Researcher: The target is 1,4-dihydroxy-6-naphthoate synthase from Cyanophyceae.

Target sequence: MSDDLACMIYADINENELAEKLRRLLSQKNYNASFFLDDNEILVIKNLSFDSIQRQQFPDGFLYFQQIIEIFPDETKTVSLENQIALVSRILQYLWSEGVPAVAACDYENKLPNNGGYKNTVIPWVNSERTKAHKYQD

Starting minibinder: SFEKRLKLLKSVYDNLDDITDEELHRFYESILKGQIQDYREYVARVRAEGGDTEETERLIEKKSEELFQQLKAIQKVYLKIRRELRRAR

Structure prediction before any mutation:
Amino acid sequence: MSDDLACMIYADINENELAEKLRRLLSQKNYNASFFLDDNEILVIKNLSFDSIQRQQFPDGFLYFQQIIEIFPDETKTVSLENQIALVSRILQYLWSEGVPAVAACDYENKLPNNGGYKNTVIPWVNSERTKAHKYQD
Amino acid sequence: SFEKRLKLLKSVYDNLDDITDEELHRFYESILKGQIQDYREYVARVRAEGGDTEETERLIEKKSEELFQQLKAIQKVYLKIRRELRRAR
Repeated sequence: MSDDLACMIYADINENELAEKLRRLLSQKNYNASFFLDDNEILVIKNLSFDSIQRQQFPDGFLYFQQIIEIFPDETKTVSLENQIALVSRILQYLWSEGVPAVAACDYENKLPNNGGYKNTVIPWVNSERTKAHKYQD
Repeated sequence: SFEKRLKLLKSVYDNLDDITDEELHRFYESILKGQIQDYREYVARVRAEGGDTEETERLIEKKSEELFQQLKAIQKVYLKIRRELRRAR
């Protein structure tokens, strides 16, 4: 079965902004908190563990980010690992390019850009000592 | 504990006729939250007892890796149950 291809992306962004960014990325005209893309069901939910202070911690602050994007392969389809990696990578890279802290938890993190974001020092972060490089660019 | 929470999630198989997709998803979310809260409590205890030492950070790193695997395992069990719930309907 495709249970091994599922992914959770922790993203530090409010619900409405995340929905708008995902709609733009995916060229969808309908506003939905859940939808299908590339043979996956995608659900955006609030993270029940959200904590406005703990989310700043590096590297484990992602556990406290505002949203979780759940990415579940459609069980009626044959989803390849390569296609799954491409989908998750596309979402992560888009979020990072928009300045959104995002970390993926799945079985293929080592095949994702920046290892899915965990313990990665170059992805956006909430307001942590690891993001000190931003001050040098200002 | 992880084993206890995973067993509780698996027990939904005994009640498939009585649970909605939304109820199952909320239960799964509460299980994830419980694991993260246990991790948060572990980190606080270890730092209170050992300070910000190299040994303390190694213990926390090991625990966070364990949590990562536990979160993924919980998700897989949830998806298996959700598949069975939808197939039964």

Modeller: Every structure and outcome here is a computed prediction, with no laboratory measurement behind it.

Researcher: The first step changes the binder's tyrosine 28 to histidine, tyrosine 39 to asparagine and arginine 47 to isoleucine. On the target, Tyr28 touches Glu70, Tyr39 hydrogen-bonds to Asp60 and lies against Leu63, and Arg47 grazes Gln57. What happens?

Modeller: It scores far below the start, which remains the template. His28 only brushes the target's Met8, and the other two make no lasting contact. Losing Tyr39's ring and hydroxyl may matter, but the mutations are not separated.

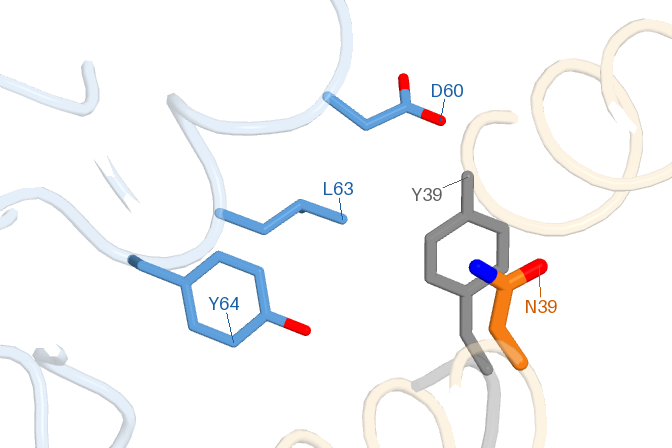
Tyrosine 39 to asparagine near Asp60, Leu63 and Tyr64, with the old side chain gray, the new one orange and target residues blue. The close-ups each come from a single predicted structure, whose polar contacts are dashed; a bond that most other predictions lack is treated as absent in the text.

Researcher: What about arginine 40 to tyrosine, glutamate 65 to aspartate and phenylalanine 68 to tryptophan? The first two form salt bridges with the target's Asp51 and Lys119, respectively, while Phe68 meets its Phe62, Glu109 and Tyr118.

Modeller: Predicted affinity is much lower. Asp65 keeps its bridge, Tyr40 turns to the target's Gln57 and Tyr64, and Trp68 hydrogen-bonds to its Glu109. The binder shifts, perhaps to fit the bulkier rings.

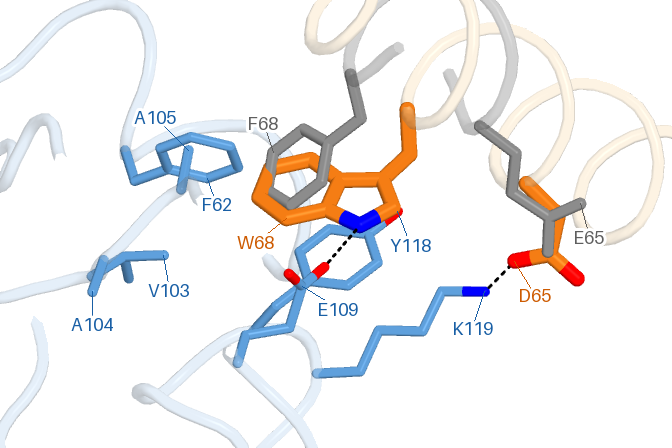
Phenylalanine 68 to tryptophan and glutamate 65 to aspartate, with the target's Phe62, Glu109, Tyr118 and Lys119.

Researcher: And lysine 76 to arginine? The lysine pairs with the target's Asp4 and Asp107.

Modeller: The calculation strongly disfavors it. Arg76 keeps only Asp107, and the binder's second helix loses contacts with the target's Ile45, Leu48 and Ser49. The contacts don't explain why such a mild swap reaches so far.

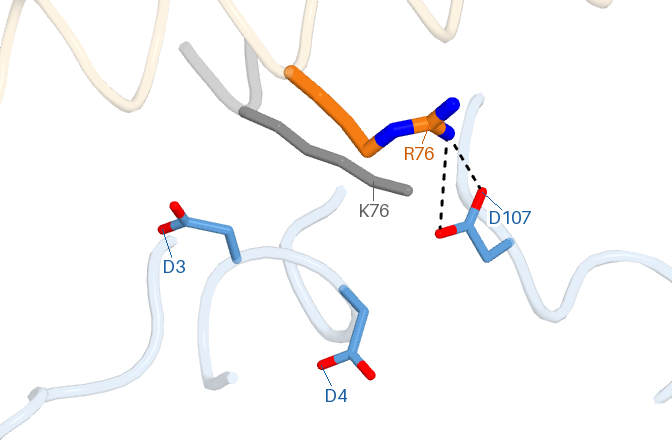
Lysine 76 to arginine beside the target's Asp3, Asp4 and Asp107.

Researcher: Take tyrosine 39 to proline, at the position facing the target's Asp60 and Leu63.

Modeller: The modelled interaction gets much weaker. Pro39 holds neither residue, and the binder's Arg40 loses its salt bridge. Proline can distort a helix, but as with asparagine, the missing tyrosine contacts are a likely cost.

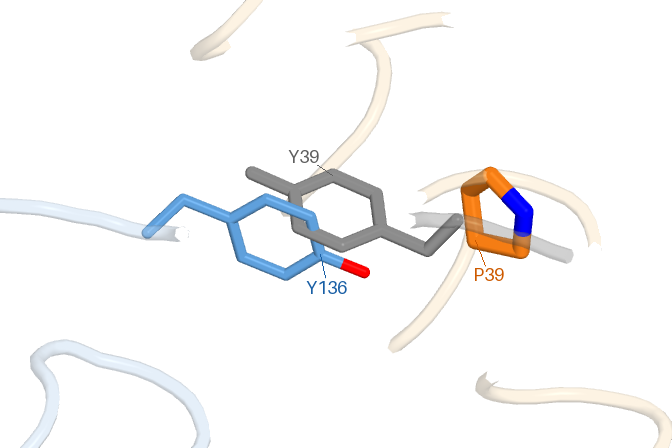
Tyrosine 39 to proline with the target's Tyr136, the old binder overlaid on the new pose.

Researcher: How does isoleucine 36 to valine fare? Ile36 rests on the target's Ser49, Leu63 and Tyr64.

Modeller: It scores far below the template. The binder moves, and Val36 touches the target's Asp60 instead. The changed placement may be the cost, though it is unclear why removing one carbon triggers it.

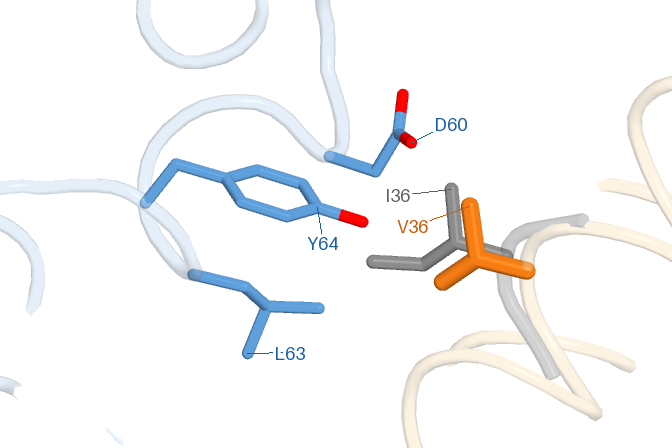
Isoleucine 36 to valine near the target's Asp60, Leu63 and Tyr64, the old binder overlaid on the new pose.

Researcher: Next is phenylalanine 68 to arginine, replacing the ring that meets the target's Phe62, Glu109 and Tyr118.

Modeller: Predicted affinity is far lower. Arg68 forms a salt bridge with Glu109 and still touches Tyr118, but loses Phe62 as the binder shifts. A charge pair seems a poor substitute for a ring that fits this aromatic patch.

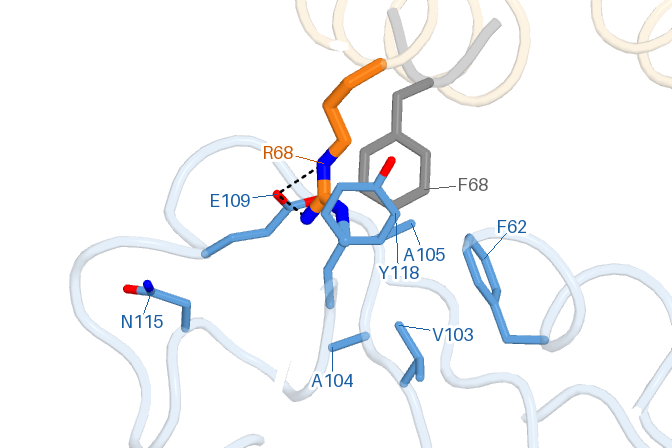
Phenylalanine 68 to arginine among the target's Phe62, Ala105, Glu109 and Tyr118.

Researcher: What about leucine 79 to valine? Leu79 leans on the target's Phe72.

Modeller: This scores above the template and replaces it. Val79 keeps Phe72, and the binder's Gln75 now reaches the target's Cys7. The shorter side chain may let the third helix settle closer.

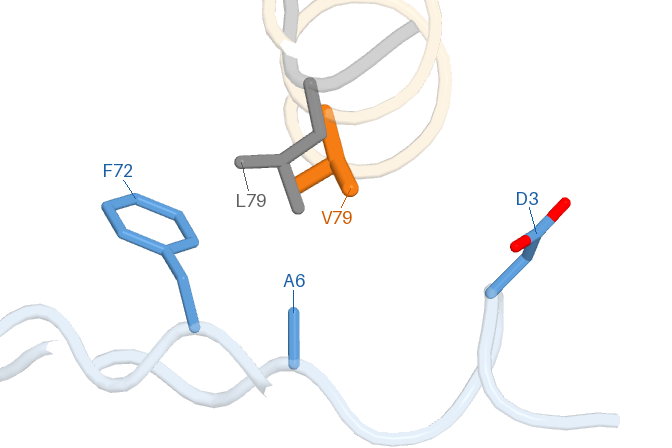
Leucine 79 to valine with the target's Asp3, Ala6 and Phe72.

Researcher: Now glutamate 29 to arginine, glutamine 75 to phenylalanine and arginine 83 to glutamate. On the target, Glu29 touches Ile45 and Leu48, Gln75 covers Ala6, Cys7 and Met8, and Arg83 touches Glu75.

Modeller: The calculation favors this, and all three enter the template. The new residues keep those contacts, while Arg29 adds a hydrogen bond to the target's Lys46 backbone, Phe75 reaches its Phe72, and Glu83 hydrogen-bonds to its Ser2. A ring plausibly suits the largely nonpolar surface under position 75, but no mutation can be credited alone.

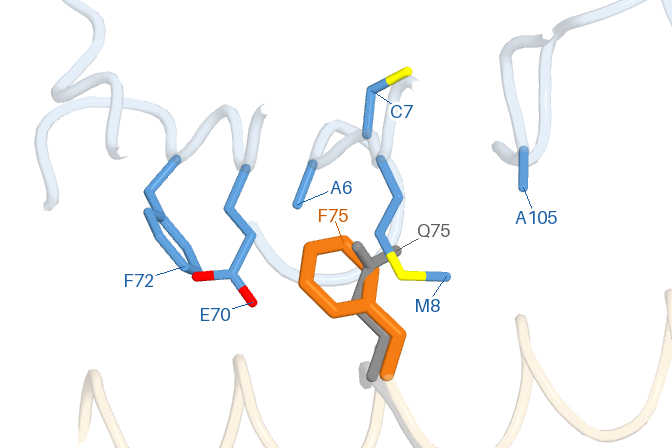
Glutamine 75 to phenylalanine with the target's Ala6, Cys7, Met8 and Phe72.

Researcher: And glutamate 83 to aspartate, next to the target's Ser2 and Glu75?

Modeller: It scores about level, so the template stands. Asp83 keeps both contacts, although its charge sits near the like charge of Glu75. Either length seems acceptable.

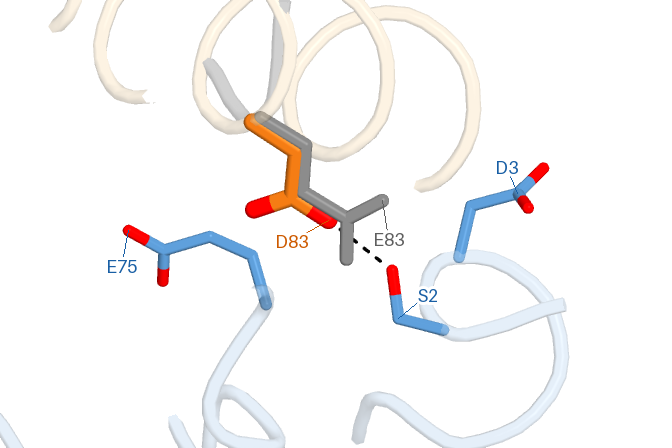
Glutamate 83 to aspartate near the target's Ser2, Asp3 and Glu75.

Researcher: What does arginine 29 to alanine do? Arg29 contacts the target's Ile45, Leu48 and Lys46 backbone.

Modeller: Predicted affinity hardly changes, and Arg29 stays. Ala29 retains only Leu48, suggesting that the arginine's other contacts contribute little.

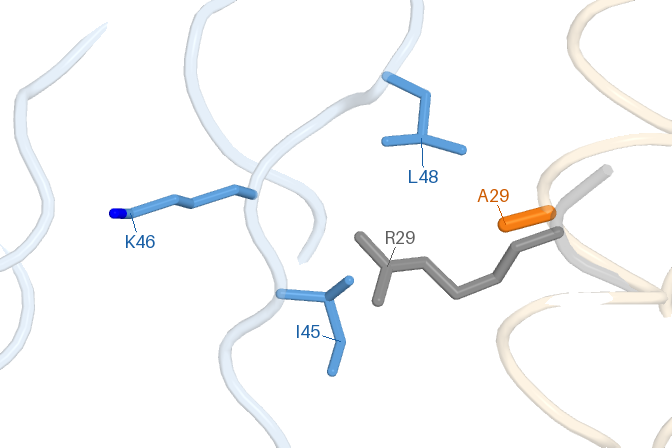
Arginine 29 to alanine beside the target's Ile45, Lys46 and Leu48.

Researcher: Consider tyrosine 28 to phenylalanine, arginine 29 to glutamate and valine 79 to leucine. On the target, Tyr28 skims Met8 and Glu70, Arg29 spans Ile45, Lys46 and Leu48, and Val79 touches Asp3, Ala6 and Phe72.

Modeller: The modelled interaction gets much weaker. Phe28 stays marginal, Glu29 keeps only Leu48, and Leu79 only Phe72, which the binder's Phe75 no longer reaches. Leucine is a reasonable suspect given the earlier single mutation, though the others may contribute.

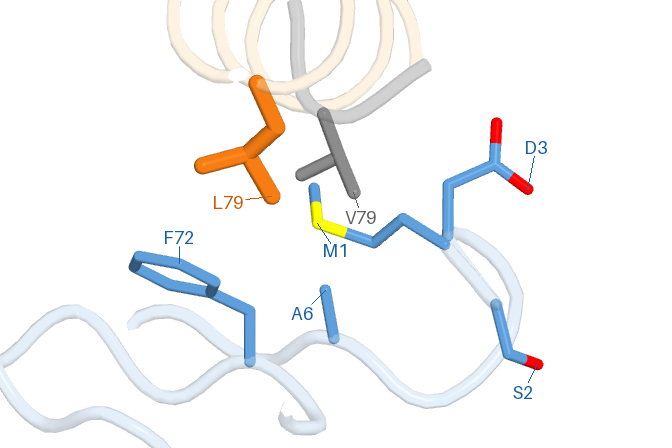
Valine 79 to leucine with the target's Asp3, Ala6 and Phe72.

Researcher: What about lysine 76 to glycine? Lys76 now touches the target's Asp3 and forms a salt bridge with its Asp107.

Modeller: The calculation has no real preference, so the template is unchanged. Gly76 merely grazes Asp3, so the bridge appears dispensable in this design.

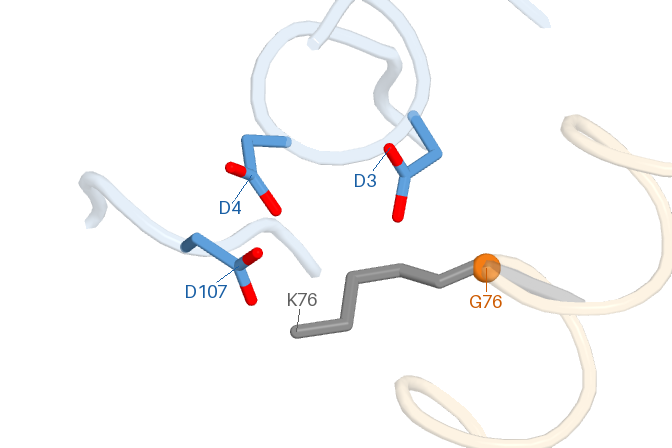
Lysine 76 to glycine near the target's Asp3, Asp4 and Asp107.

Researcher: Take tyrosine 39 to lysine, arginine 40 to tyrosine and arginine 82 to tyrosine. On the target, Tyr39 holds Asp60 and Leu63, Arg40 meets Asp51 and Tyr64, and Arg82 meets Glu41 and Phe72.

Modeller: It scores far below the template. Lys39 and Tyr82 find no stable partner, and the binder shifts, putting Tyr40 against the target's Phe62, Ala105, Glu109 and Tyr118. Removing Tyr39 and two salt bridges together probably unseats it.

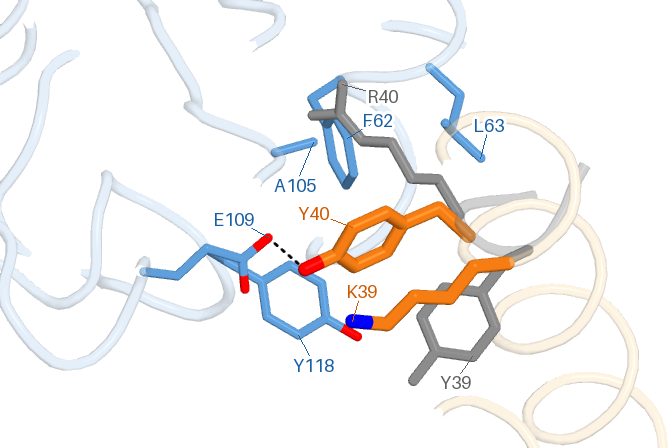
Arginine 40 to tyrosine and tyrosine 39 to lysine near the target's Phe62, Leu63, Glu109 and Tyr118, the old binder overlaid on the new pose.

Researcher: And lysine 76 to asparagine, opposite the target's Asp3 and Asp107?

Modeller: Predicted affinity is about the same, and the template keeps lysine. Asn76 hydrogen-bonds to Asp107, another sign that charge is optional here.

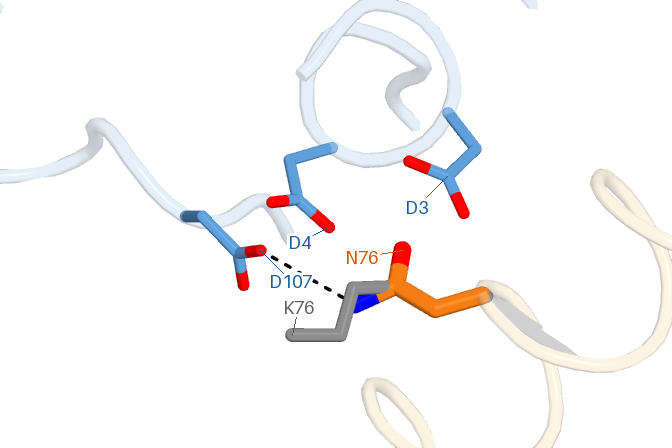
Lysine 76 to asparagine with the target's Asp3, Asp4 and Asp107.

Researcher: How about histidine 25 to valine, leucine 32 to phenylalanine and glutamate 57 to valine? His25 touches the target's Ile45 and hydrogen-bonds to its Glu70, Leu32 brushes its Tyr10, and Glu57 has no regular partner.

Modeller: The modelled interaction holds steady, and none is adopted. Neither valine engages the target, but Phe32 nestles against its Met8, Tyr10 and Ile68. That nonpolar contact may offset the loss of His25.

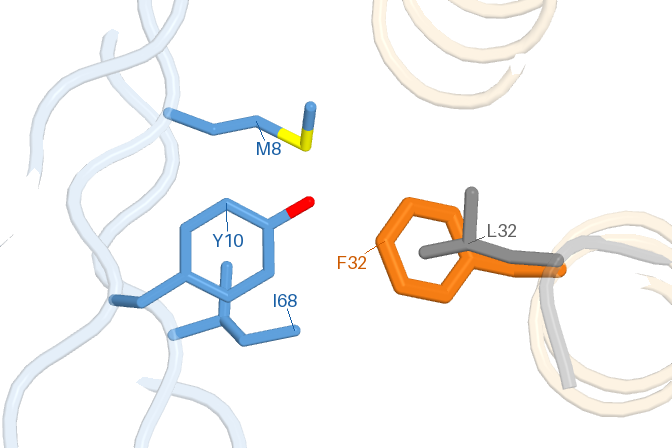
Leucine 32 to phenylalanine with the target's Met8, Tyr10 and Ile68.

Researcher: Now arginine 40 to asparagine, glutamate 61 to asparagine and glutamate 65 to aspartate. Arg40 meets the target's Asp51 and Tyr64, and both glutamates pair with its Lys119.

Modeller: It scores roughly even, leaving the template in place. Asn40 makes only glancing contact. Asn61 hydrogen-bonds to Lys119, while Asp65 keeps its bridge and hydrogen-bonds to the target's Tyr118. These hydrogen bonds may compensate for the lost charge pairs.

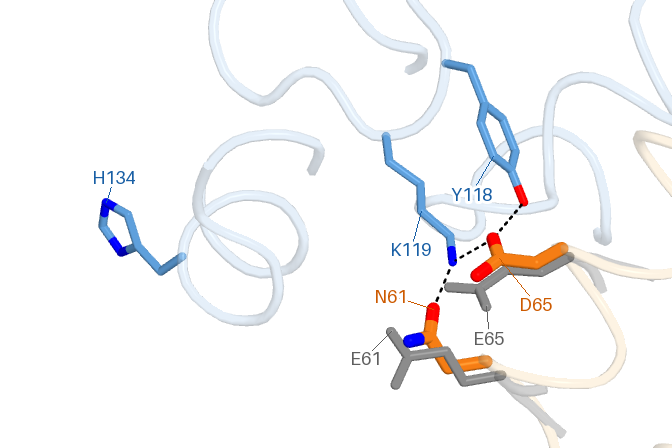
Glutamate 65 to aspartate and glutamate 61 to asparagine near the target's Tyr118 and Lys119.

Researcher: What does lysine 76 to arginine do on this template, where Lys76 contacts the target's Asp3 and Asp107?

Modeller: Predicted affinity barely moves, and lysine stays. Arg76 keeps the Asp107 bridge, and this time the second helix holds its contacts. The earlier penalty thus seems to depend on the surrounding design.

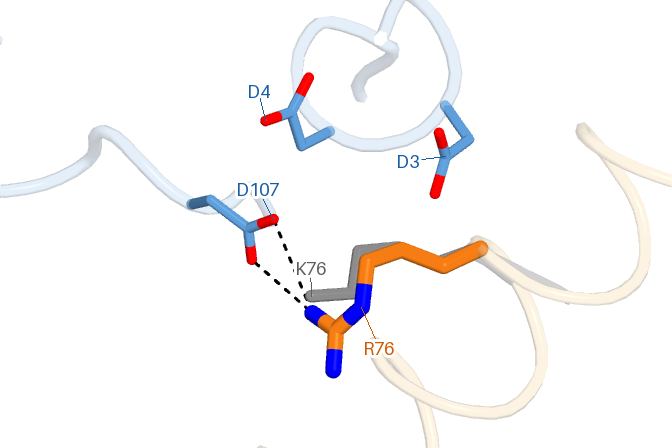
Lysine 76 to arginine beside the target's Asp3, Asp4 and Asp107.

Researcher: Consider isoleucine 36 to histidine, phenylalanine 75 to tyrosine and tyrosine 78 to valine. On the target, Ile36 touches Ser49, Leu63 and Tyr64, Phe75 covers Ala6, Cys7 and Met8, and both rings meet Phe72.

Modeller: The calculation strongly disfavors it. The binder has no reliable predicted placement, so new contacts cannot be read. Adding polar groups at two largely nonpolar patches while removing a ring may be too much at once.

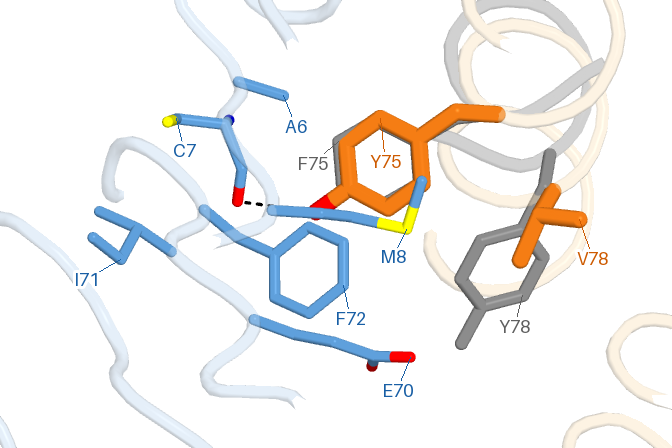
Phenylalanine 75 to tyrosine and tyrosine 78 to valine near the target's Ala6, Cys7, Met8 and Phe72.

Researcher: And isoleucine 36 to alanine, against the target's Ser49, Leu63 and Tyr64?

Modeller: It scores about level with the template, which stays. Ala36 only skims Ser49 and Tyr64, while the binder gains hydrogen bonds to the target's Glu70 and Tyr118. Lost bulk alone therefore cannot explain the valine result, which came from the starting design.

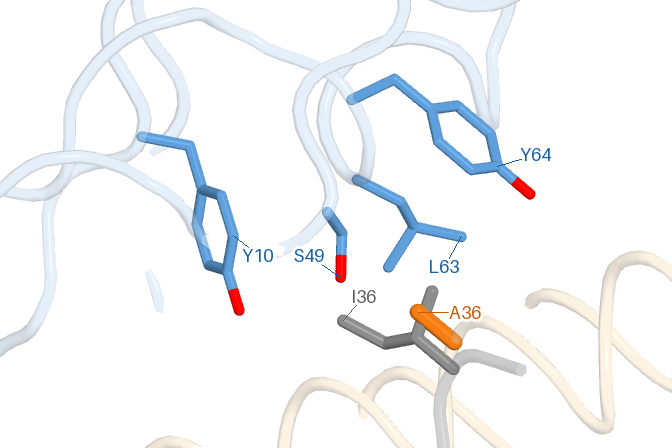
Isoleucine 36 to alanine with the target's Ser49, Leu63 and Tyr64.

Researcher: Which design comes out best?

Modeller: The template carrying leucine 79 to valine, glutamate 29 to arginine, glutamine 75 to phenylalanine and arginine 83 to glutamate. It scores far above the start, with a confidently predicted interface.

Final sequence: SFEKRLKLLKSVYDNLDDITDEELHRFYRSILKGQIQDYREYVARVRAEGGDTEETERLIEKKSEELFQQLKAIFKVYVKIREELRRAR

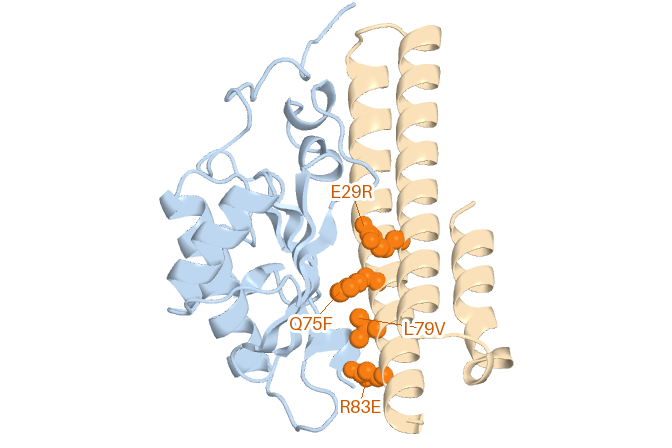
The final complex, with the target pale blue, the binder pale orange and side chains that differ from the start as orange spheres.

Researcher: What does this target want from a binder?

Modeller: The predictions favor two helices presenting well-fitted aromatic and nonpolar side chains. Tyr39 supplies a ring for the target's Leu63 and a hydrogen bond to its Asp60, and Phe68 fits beside its Phe62 and Tyr118. Around the target's Ala6, Met8 and Phe72, the preferred design has a compact Val79 with Phe75 and Tyr78, although neither ring is tested alone.

Polar contacts look more flexible. In the final design, positions 29 and 76 tolerate losing their charge, position 83 accepts either acid, and shorter polar residues can serve the target's Lys119. Position 36 accepts alanine there, despite its sensitivity to valine in the starting design.

The predictions argue against replacing Tyr39, putting arginine at 68 or returning to leucine at 79. Mutations that shift the whole binder consistently score far lower, even when they create new contacts.